Side-chain changes in a minibinder against a Rap1a domain protein

The target is a Rap1a immunity protein domain-containing protein from Hyphomicrobiales.

Target sequence: MEISLLILTAATSGAEAQPATAKIVGLGATRCSQFSSDVQSNPAVRRDYLAWAQGYMSGILVGRPAGTDTGLDLNPPTFGLLTQLKFLEDHCAGNPSQDFSDAVEALYGRLRKEGRT

Starting binder sequence: SLTPEEKAESAERRAKLKKMFASLAKEFGELFGDSPVPEIFAALAKAEPKDDAEYIRAILKGMPEGEEFYKRRKQ

Predicted complex (target, then binder):
């Protein structure tokens, strides 16, 4: 039955397959245009979106196959939280029709690149 | 069914994530002021899940929820 977990891990391509926790997915399902508007209207929401992003990326990392991204730092000093937030804001500004979770997946990829220096 | 190497990697990954969650609790408090977010990360730093599936569930469930964001938007 541990094979079932690996199948669930393959859901990294379909991390969205867990809409059963709609409240958590709700932030990630927010349209990028709405994220940009929310941040503009109330800058305090940045903290909630960034925290969601860190949790989502951590979930992706735990779900990776053994040996993949094992040592990845999701909060490296060379690409800190404020830099990550700017990345998300820039990504969503350029991609208003995407979901926030798409921006977070792009951030994960950027952090993988950062770890490879 | 996991090999010793796979078990060691899973443990290493969890230990790094727990350390990162403790650091995030501190940094979010420093960067964004008072909120429930540092407490969420502090709780994840202390979590003792049985396996990766339980850890993924705890992480996703513990995220700053649309519920908290939703409450602020309604007020």
């Amino acid at each position: 039955m541990e094979i079932s977990l690996l199948i669930l891990t393959a859901a990294t391509s379909g991390a969205e397959a867990q809409p059963a926790t709609a409240k958590i997915v709700g932030l990630g399902a927010t349209r990028c245009s709405q994220f940009s508007s929310d941040v503009q209207s109330n800058p305090a929401v940045r903290r909630d979106y960034l925290a969601w992003a860190q949790g989502y990326m951590s979930g992706i990392l735990v779900g990776r196959p053994a040996g993949t991204d094992t040592g990845l730092d999701l909060n490296p000093p060379t690409f800190g939280l404020l830099t990550q937030l700017k990345f998300l804001e820039d990504h969503c500004a350029g991609n208003p029709s995407q979901d926030f979770s798409d921006a977070v997946e792009a951030l994960y990829g950027r952090l993988r690149k950062e770890g490879r220096t | 069914s996991l090999t010793p190497e796979e078990k060691a990697e899973s443990a290493e990954r969890r230990a790094k994530l727990k350390k990162m969650f403790a650091s995030l609790a501190k940094e979010f408090g420093e960067l964004f002021g008072d909120s429930p977010v540092p407490e969420i990360f502090a709780a994840l730093a202390k979590a003792e899940p049985k396996d990766d599936a339980e850890y993924i569930r705890a992480i996703l469930k513990g995220m700053p929820e649309g519920e908290e964001f939703y409450k602020r938007r309604k007020q």

All structures and all shifts in binding described here come from computation, and none was measured.

1. In the binder's first helix, Glu6 rests against target Ala66, and Glu9 hydrogen-bonds to the backbone of target Gly67. What do E6V and E9T do together? Result: They are predicted to weaken binding, and no reliable complex emerges. Shorter, branched side chains may fail to reach the target loop, and they suit a helix less well. The starting binder remains the template, meaning the best design so far.

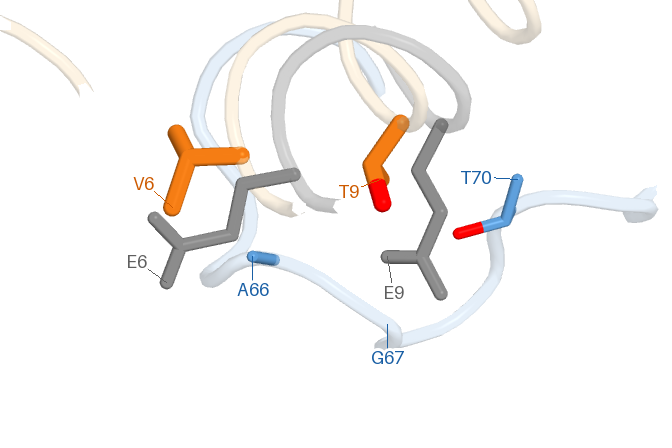
E6V and E9T beside target Ala66, Gly67 and Thr70, with old side chains gray, new ones orange and target residues blue. Each close-up shows one of several predicted models, with close polar atoms joined by dashes; the text counts only contacts that most of the models share.

2. Binder Lys16 touches target Gly71, while Gly66, in the binder's third helix, only grazes target Leu27. How does K16R with G66A fare? Result: Predicted affinity is much lower. The binder's placement becomes uncertain, so contacts cannot explain why such modest changes cost so much.

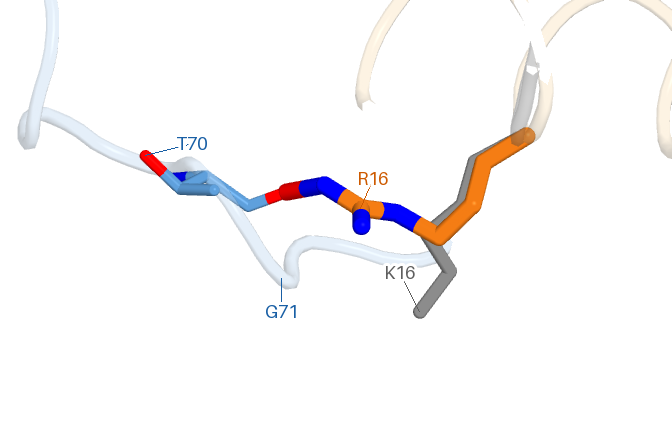
K16R near target Thr70 and Gly71.

3. Suppose K16Q replaces that lysine beside target Gly71, and M63Y replaces a third-helix methionine lying against target Trp52 and Gly55. What follows? Result: Computed binding goes down sharply, with no dependable arrangement of the chains. A rigid ring may not fit where flexible methionine lay, though the loss of binder Lys16 could also be responsible.

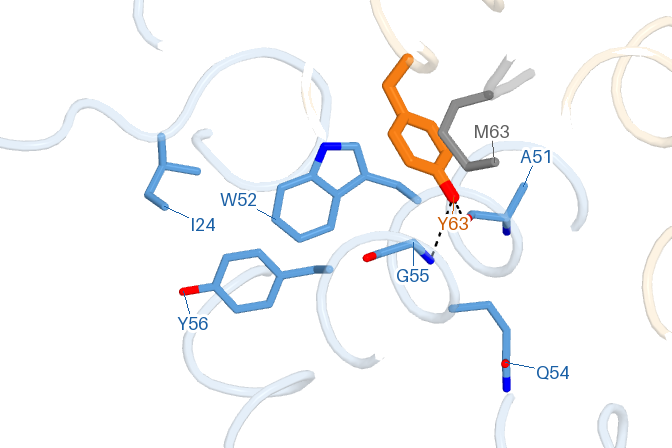
M63Y among target residues including Ala51, Trp52, Gly55 and Tyr56.

4. Binder Arg13 touches target Leu61 and Thr70 and hydrogen-bonds to the target backbone at Arg64, Pro65 and Thr68. Binder Phe69 meets target Leu27, Asp38, Val45 and Tyr49. What should we expect of R13D with F69H? Result: The pair is computed to be strongly unfavorable, and the binder finds no clear position. Aspartate cannot donate hydrogen bonds to backbone carbonyls as arginine does, a likely cause, although the two changes are not separated.

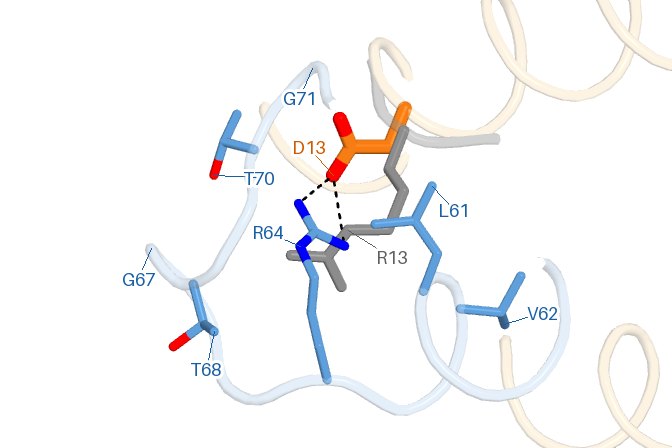
R13D with nearby target residues, including Leu61, Arg64, Thr68 and Thr70.

5. Met20, in the binder's first helix, lies against target Leu74 and Asn75, and Ile56, in its third, against target Val62. Where do M20H and I56L take us? Result: This design comes out far ahead in the prediction and becomes the template. His20 keeps methionine's neighbors and adds a hydrogen bond to target Gln54, while Leu56 settles against target Gly59. The new bond, the repacking or both may outweigh what is lost: binder Glu9's bond to target Gly67 and binder Leu24's contact with target Asn75.

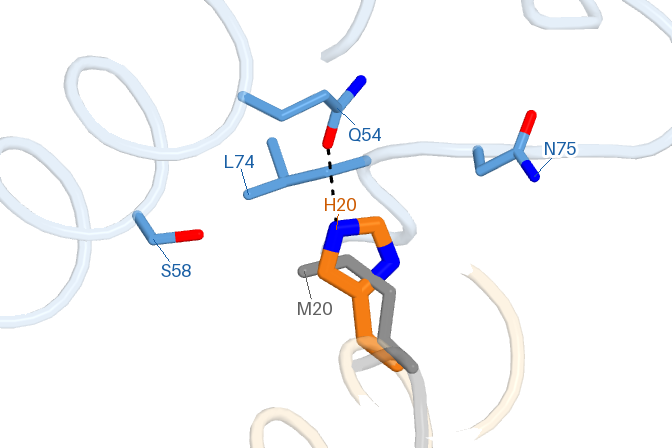
M20H with target Gln54, Ser58, Leu74 and Asn75.

6. One turn beyond His20, binder Leu24 contacts target Gln54 and Leu81, whereas binder Glu67 has no lasting partner on the target. What about L24Y with E67S? Result: These changes are predicted to weaken binding greatly, leaving no trustworthy model of the complex. Tyrosine may be too bulky for leucine's place, but the serine could contribute.

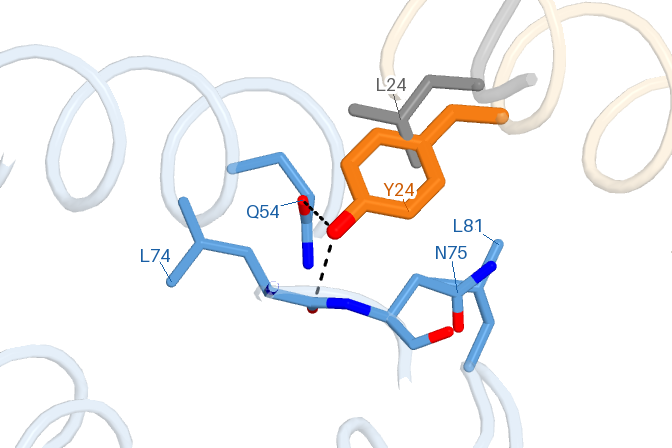
L24Y with target Gln54, Leu74, Asn75 and Leu81.

7. At opposite ends of the binder's first helix, Glu6 touches target Ala66, and Leu31 touches target Leu81 and Leu82. What happens with E6D and L31E? Result: Predicted affinity is lower. Asp6 keeps its contact, but Glu31 retains only Leu82. Binder Phe32 also reaches that leucine, and binder Val37 loses target Arg47. A charge beside the target's hydrophobic leucines is a plausible cost.

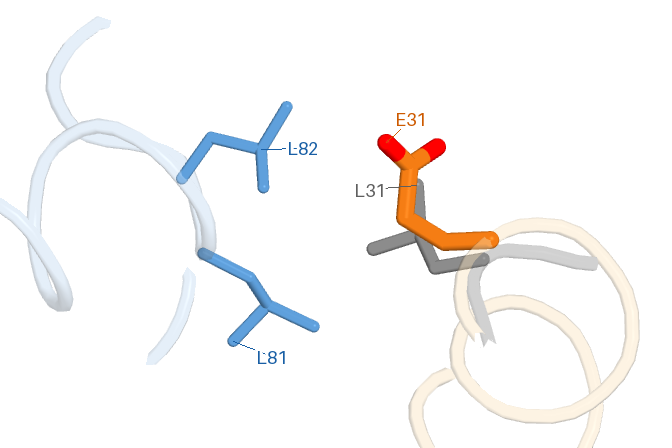
L31E beside target Leu81 and Leu82.

8. In the template's third helix, Phe69 now lies against target Asp48, and Glu67 makes no regular target contact. How do E67N and F69D compare? Result: Computed binding goes down. The binder shifts, Asn67 meets target Val45, and Asp69 has no stable partner. Binder Glu9 and Arg13 gain bonds to the target backbone, but losing the ring or bringing negative charge near target Asp48 may matter more.

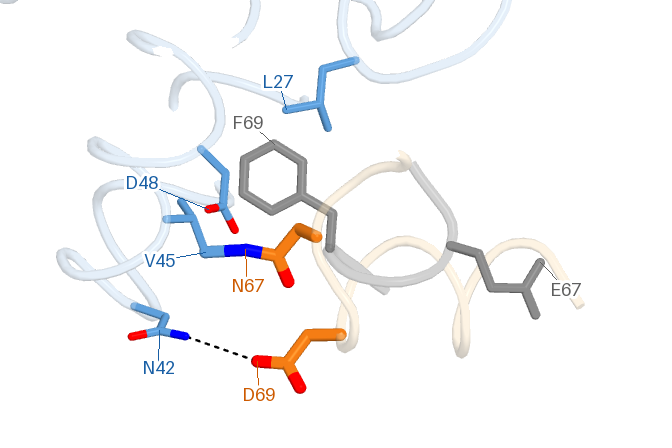
E67N and F69D with target Leu27, Asn42, Val45 and Asp48, the old binder overlaid on the new pose.

9. Along the binder's first helix, Glu12 touches target Thr70, and Phe28 nestles among target Arg47, Leu50, Ala51 and Leu81. What do E12R and F28N bring? Result: The variant comes out far behind in the prediction. The binder moves, Arg12 loses regular contact, and Asn28 keeps only target Arg47. Despite new contacts elsewhere, binder Arg13 loses part of its hold on the target loop. Small, polar asparagine probably fills the ring's largely hydrophobic site poorly, though Arg12 may share the blame.

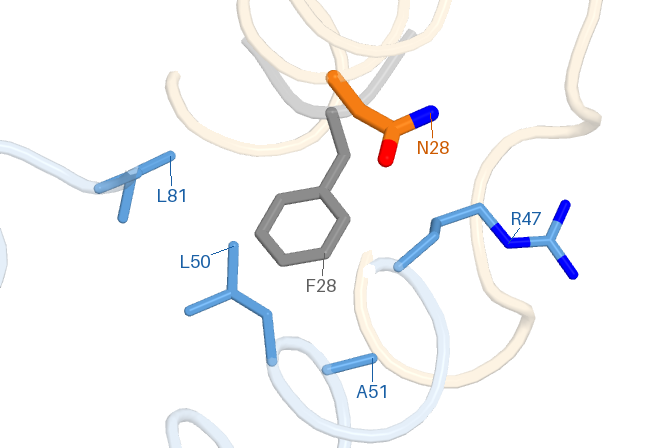
F28N with target Arg47, Leu50, Ala51 and Leu81.

10. Binder Leu17 sits against target Ser58 and Leu61, and Val37, in the binder's second helix, against target Arg47 and Ala51. What if we make L17Y and V37D? Result: Predicted affinity is far lower, and the binding geometry is unresolved. Crowding by tyrosine or partial burial of aspartate's charge could each account for it.

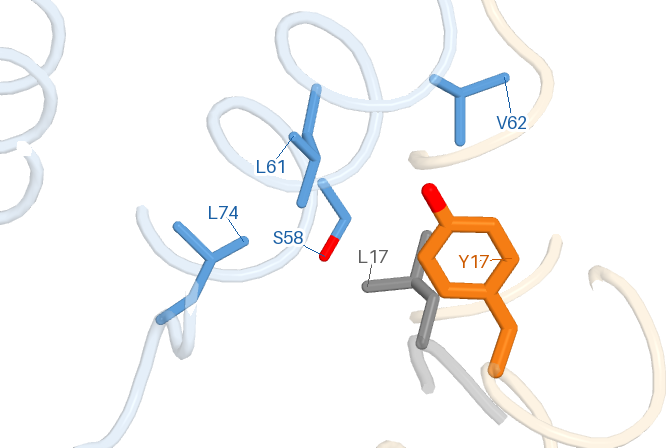
L17Y with target Ser58, Leu61, Val62 and Leu74.

11. Near the end of the binder's third helix, Arg73 forms a salt bridge with target Asp38. What does R73T do alone? Result: Computed binding is about the same, and the template keeps Arg73. Thr73 has no persistent target contact, and the binder shifts so that its Pro64 meets target Trp52. The bridge apparently adds little, or the new packing offsets its loss.

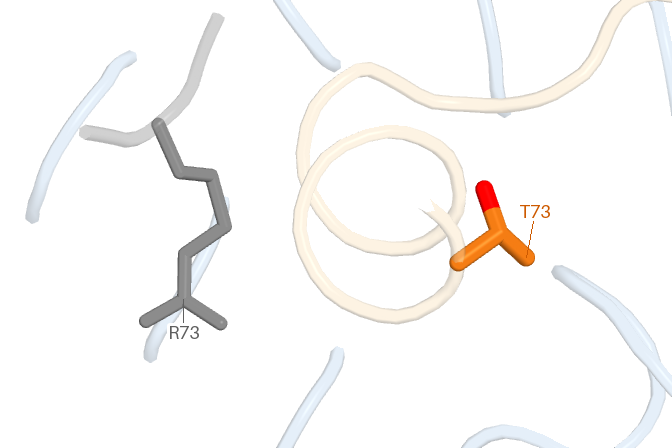
R73T, the old binder overlaid on the new pose, with no target residue near enough to draw.

12. Also in the third helix, binder Ile59 covers target Gly55 and Ser58, and binder Phe69 touches target Asp48. How does I59Y with F69L turn out? Result: It is computed to be highly unfavorable. Tyr59 keeps target Gly55 and hydrogen-bonds to the target backbone at Ala51 and Trp52, while Leu69 meets target Leu27. However, the binder shifts, and its Glu12 and Arg13 both lose target Thr70. The larger residue at 59 may gain its bonds at the expense of the overall fit.

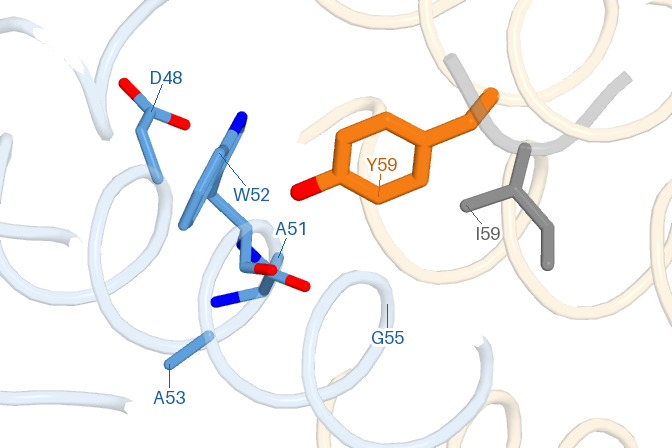
I59Y near target Asp48, Ala51, Trp52 and Gly55, the old binder overlaid on the new pose.

13. And if the only change is F69S, removing the binder's ring from beside target Asp48? Result: Predicted affinity is essentially unchanged, so the template stays. Ser69 only brushes target Thr12 as the binder repositions, and binder Pro64 reaches target Trp52. The ring seems dispensable in this setting.

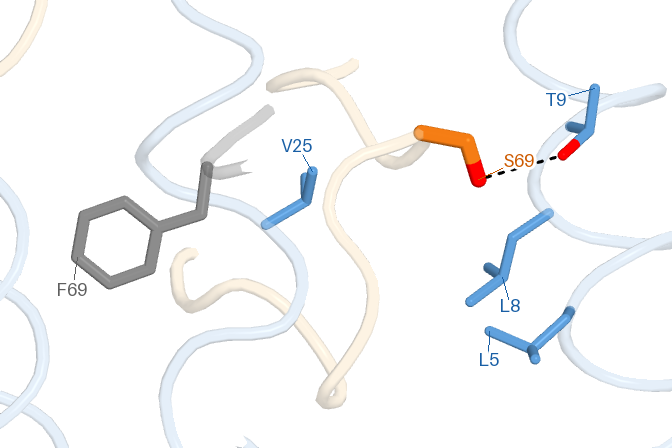
F69S with target Leu5, Leu8, Thr9 and Val25, the old binder overlaid on the new pose.

14. Take binder Glu67 again, with no firm target contact, and binder Phe69, against target Asp48. What comes of E67D with F69D? Result: The pair is predicted to weaken binding. The binder shifts, and neither aspartate engages the target consistently. Since serine at 69 is tolerated and both designs with aspartate there fall behind, charge is a likelier cause than loss of the ring, though both also alter position 67.

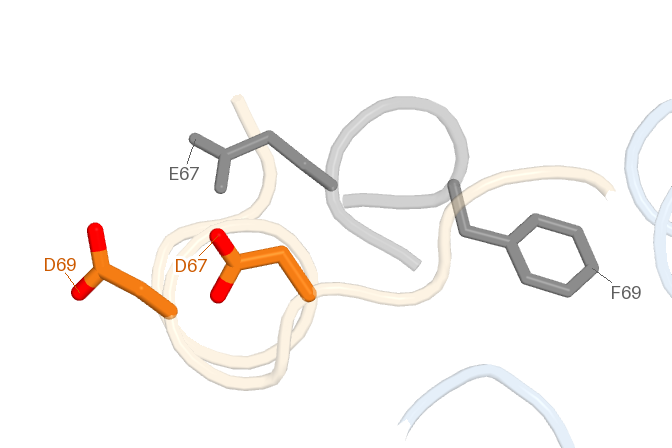
E67D and F69D, the old binder overlaid on the new pose, with no target residue within drawing range.

15. In the first helix, binder Glu27 hydrogen-bonds to target Asn75 and leans on target Leu81. What happens when E27Y joins E67S, at the binder's unengaged Glu67? Result: Computed binding goes down steeply, and no convincing complex forms. Losing the bond to Asn75 may be the reason, but E67S also appears in trial 6 and is never tested alone.

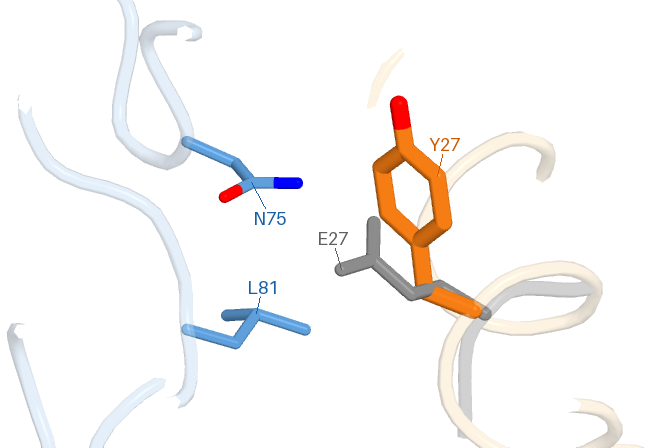
E27Y beside target Asn75 and Leu81.

16. The template's Gly66 has no sustained target contact, and its Arg73 pairs with target Asp38. What is your guess for G66I with R73T? Result: Predicted affinity is higher, and both changes enter the template. In a shifted pose, Ile66 lies against target Asp48, Ala51 and Trp52. Thr73 touches target Ala44 and Val45 and hydrogen-bonds to target Arg47 and Asp48, with a backbone hydrogen bond to target Asn42. Binder Glu67 reaches target Gly26, and binder Tyr70 engages target Leu27 and Asp38. Because R73T alone is neutral, isoleucine probably seats this end of the helix where threonine can contribute.

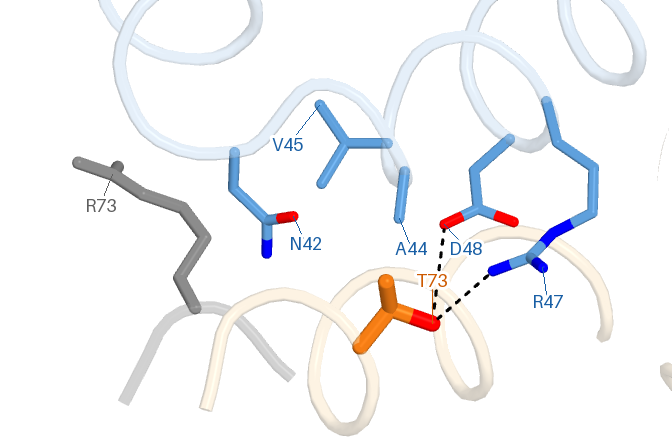
R73T with target Asn42, Ala44, Val45, Arg47 and Asp48, the old binder overlaid on the new pose.

17. Phe32, ending the binder's first helix, contacts target Arg47 and Leu50, and Phe41, in its second, contacts target Ala51. How do F32R and F41G fare? Result: They come out far behind in the prediction, without a credible bound structure. The new arginine may repel target Arg47, while glycine removes packing and may loosen its helix.

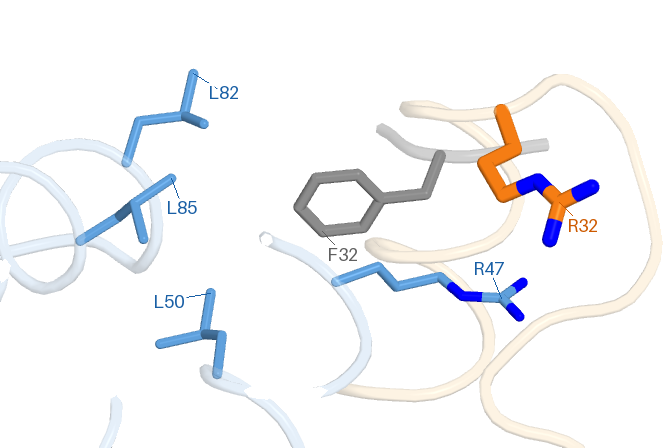
F32R with target Arg47, Leu50, Leu82 and Leu85.

18. With Ile66 and Thr73 in the template, binder Phe69 rests on target Arg47. What does F69S do here? Result: It is predicted to strengthen binding, and the change is kept. Ser69 hydrogen-bonds to target Arg47 and Asp48. Binder Arg13 and Tyr70 gain packing against target Val62 and Asp38 respectively, while binder Leu17 loses target Leu61 and Val62. The same change is neutral in trial 13, which suggests that serine helps only once the helix brings its hydroxyl within reach of these partners.

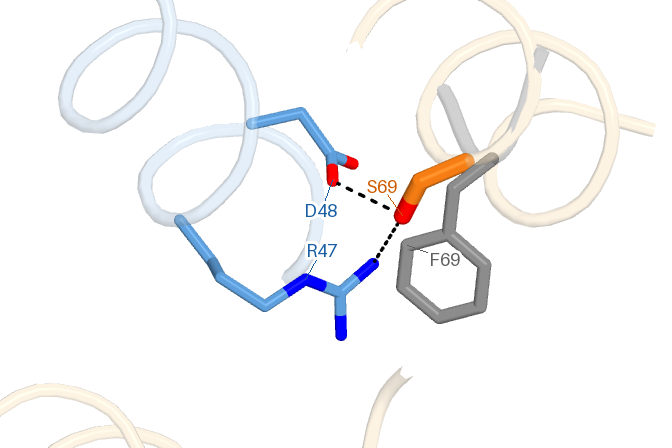
F69S beside target Arg47 and Asp48.

The best design overall comes from trial 18 and carries M20H, I56L, G66I, F69S and R73T. Its predicted affinity is far higher than the starting binder's, and its interface is modelled with confidence.

Final binder sequence: SLTPEEKAESAERRAKLKKHFASLAKEFGELFGDSPVPEIFAALAKAEPKDDAEYLRAILKGMPEIEESYKRTKQ

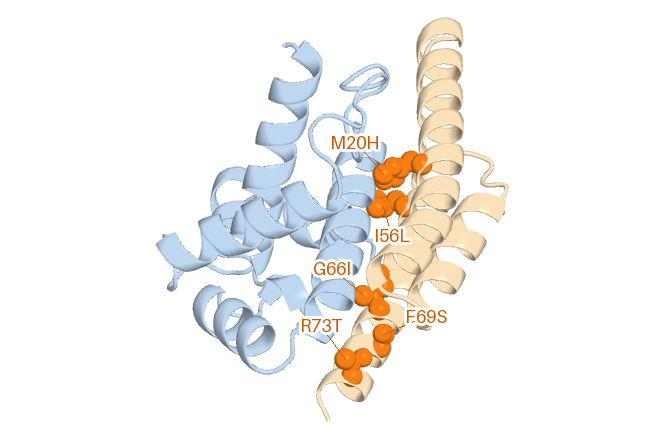
The whole final complex, with the target pale blue, the binder pale orange and side chains that differ from the start as orange spheres.

So what does this target want? In the binder's first helix, the predictions favor Arg13 for bonding to the backbone of the target loop, His20 for target Gln54, and Glu27 for target Asn75. They favor hydrophobic binder residues at 24, 28, 31, 32, 37 and 41, covering the patch around target Arg47, Leu50, Ala51, Leu81 and Leu82. In the third helix, they favor nonaromatic, hydrophobic side chains at 56, 59, 63 and 66 along the target helix bearing Trp52, Gly55 and Gly59. With Ile66 in place, small hydroxyl-bearing residues at binder positions 69 and 73 suit target Arg47 and Asp48.

The predictions disfavor binders with tyrosine at 17, 24, 27, 59 or 63, negative charge at 13, 31, 37 or 69, or replacements for Lys16 or the phenylalanines at 28, 32 and 41. These cautions rest on paired changes, so the share of any single position remains uncertain.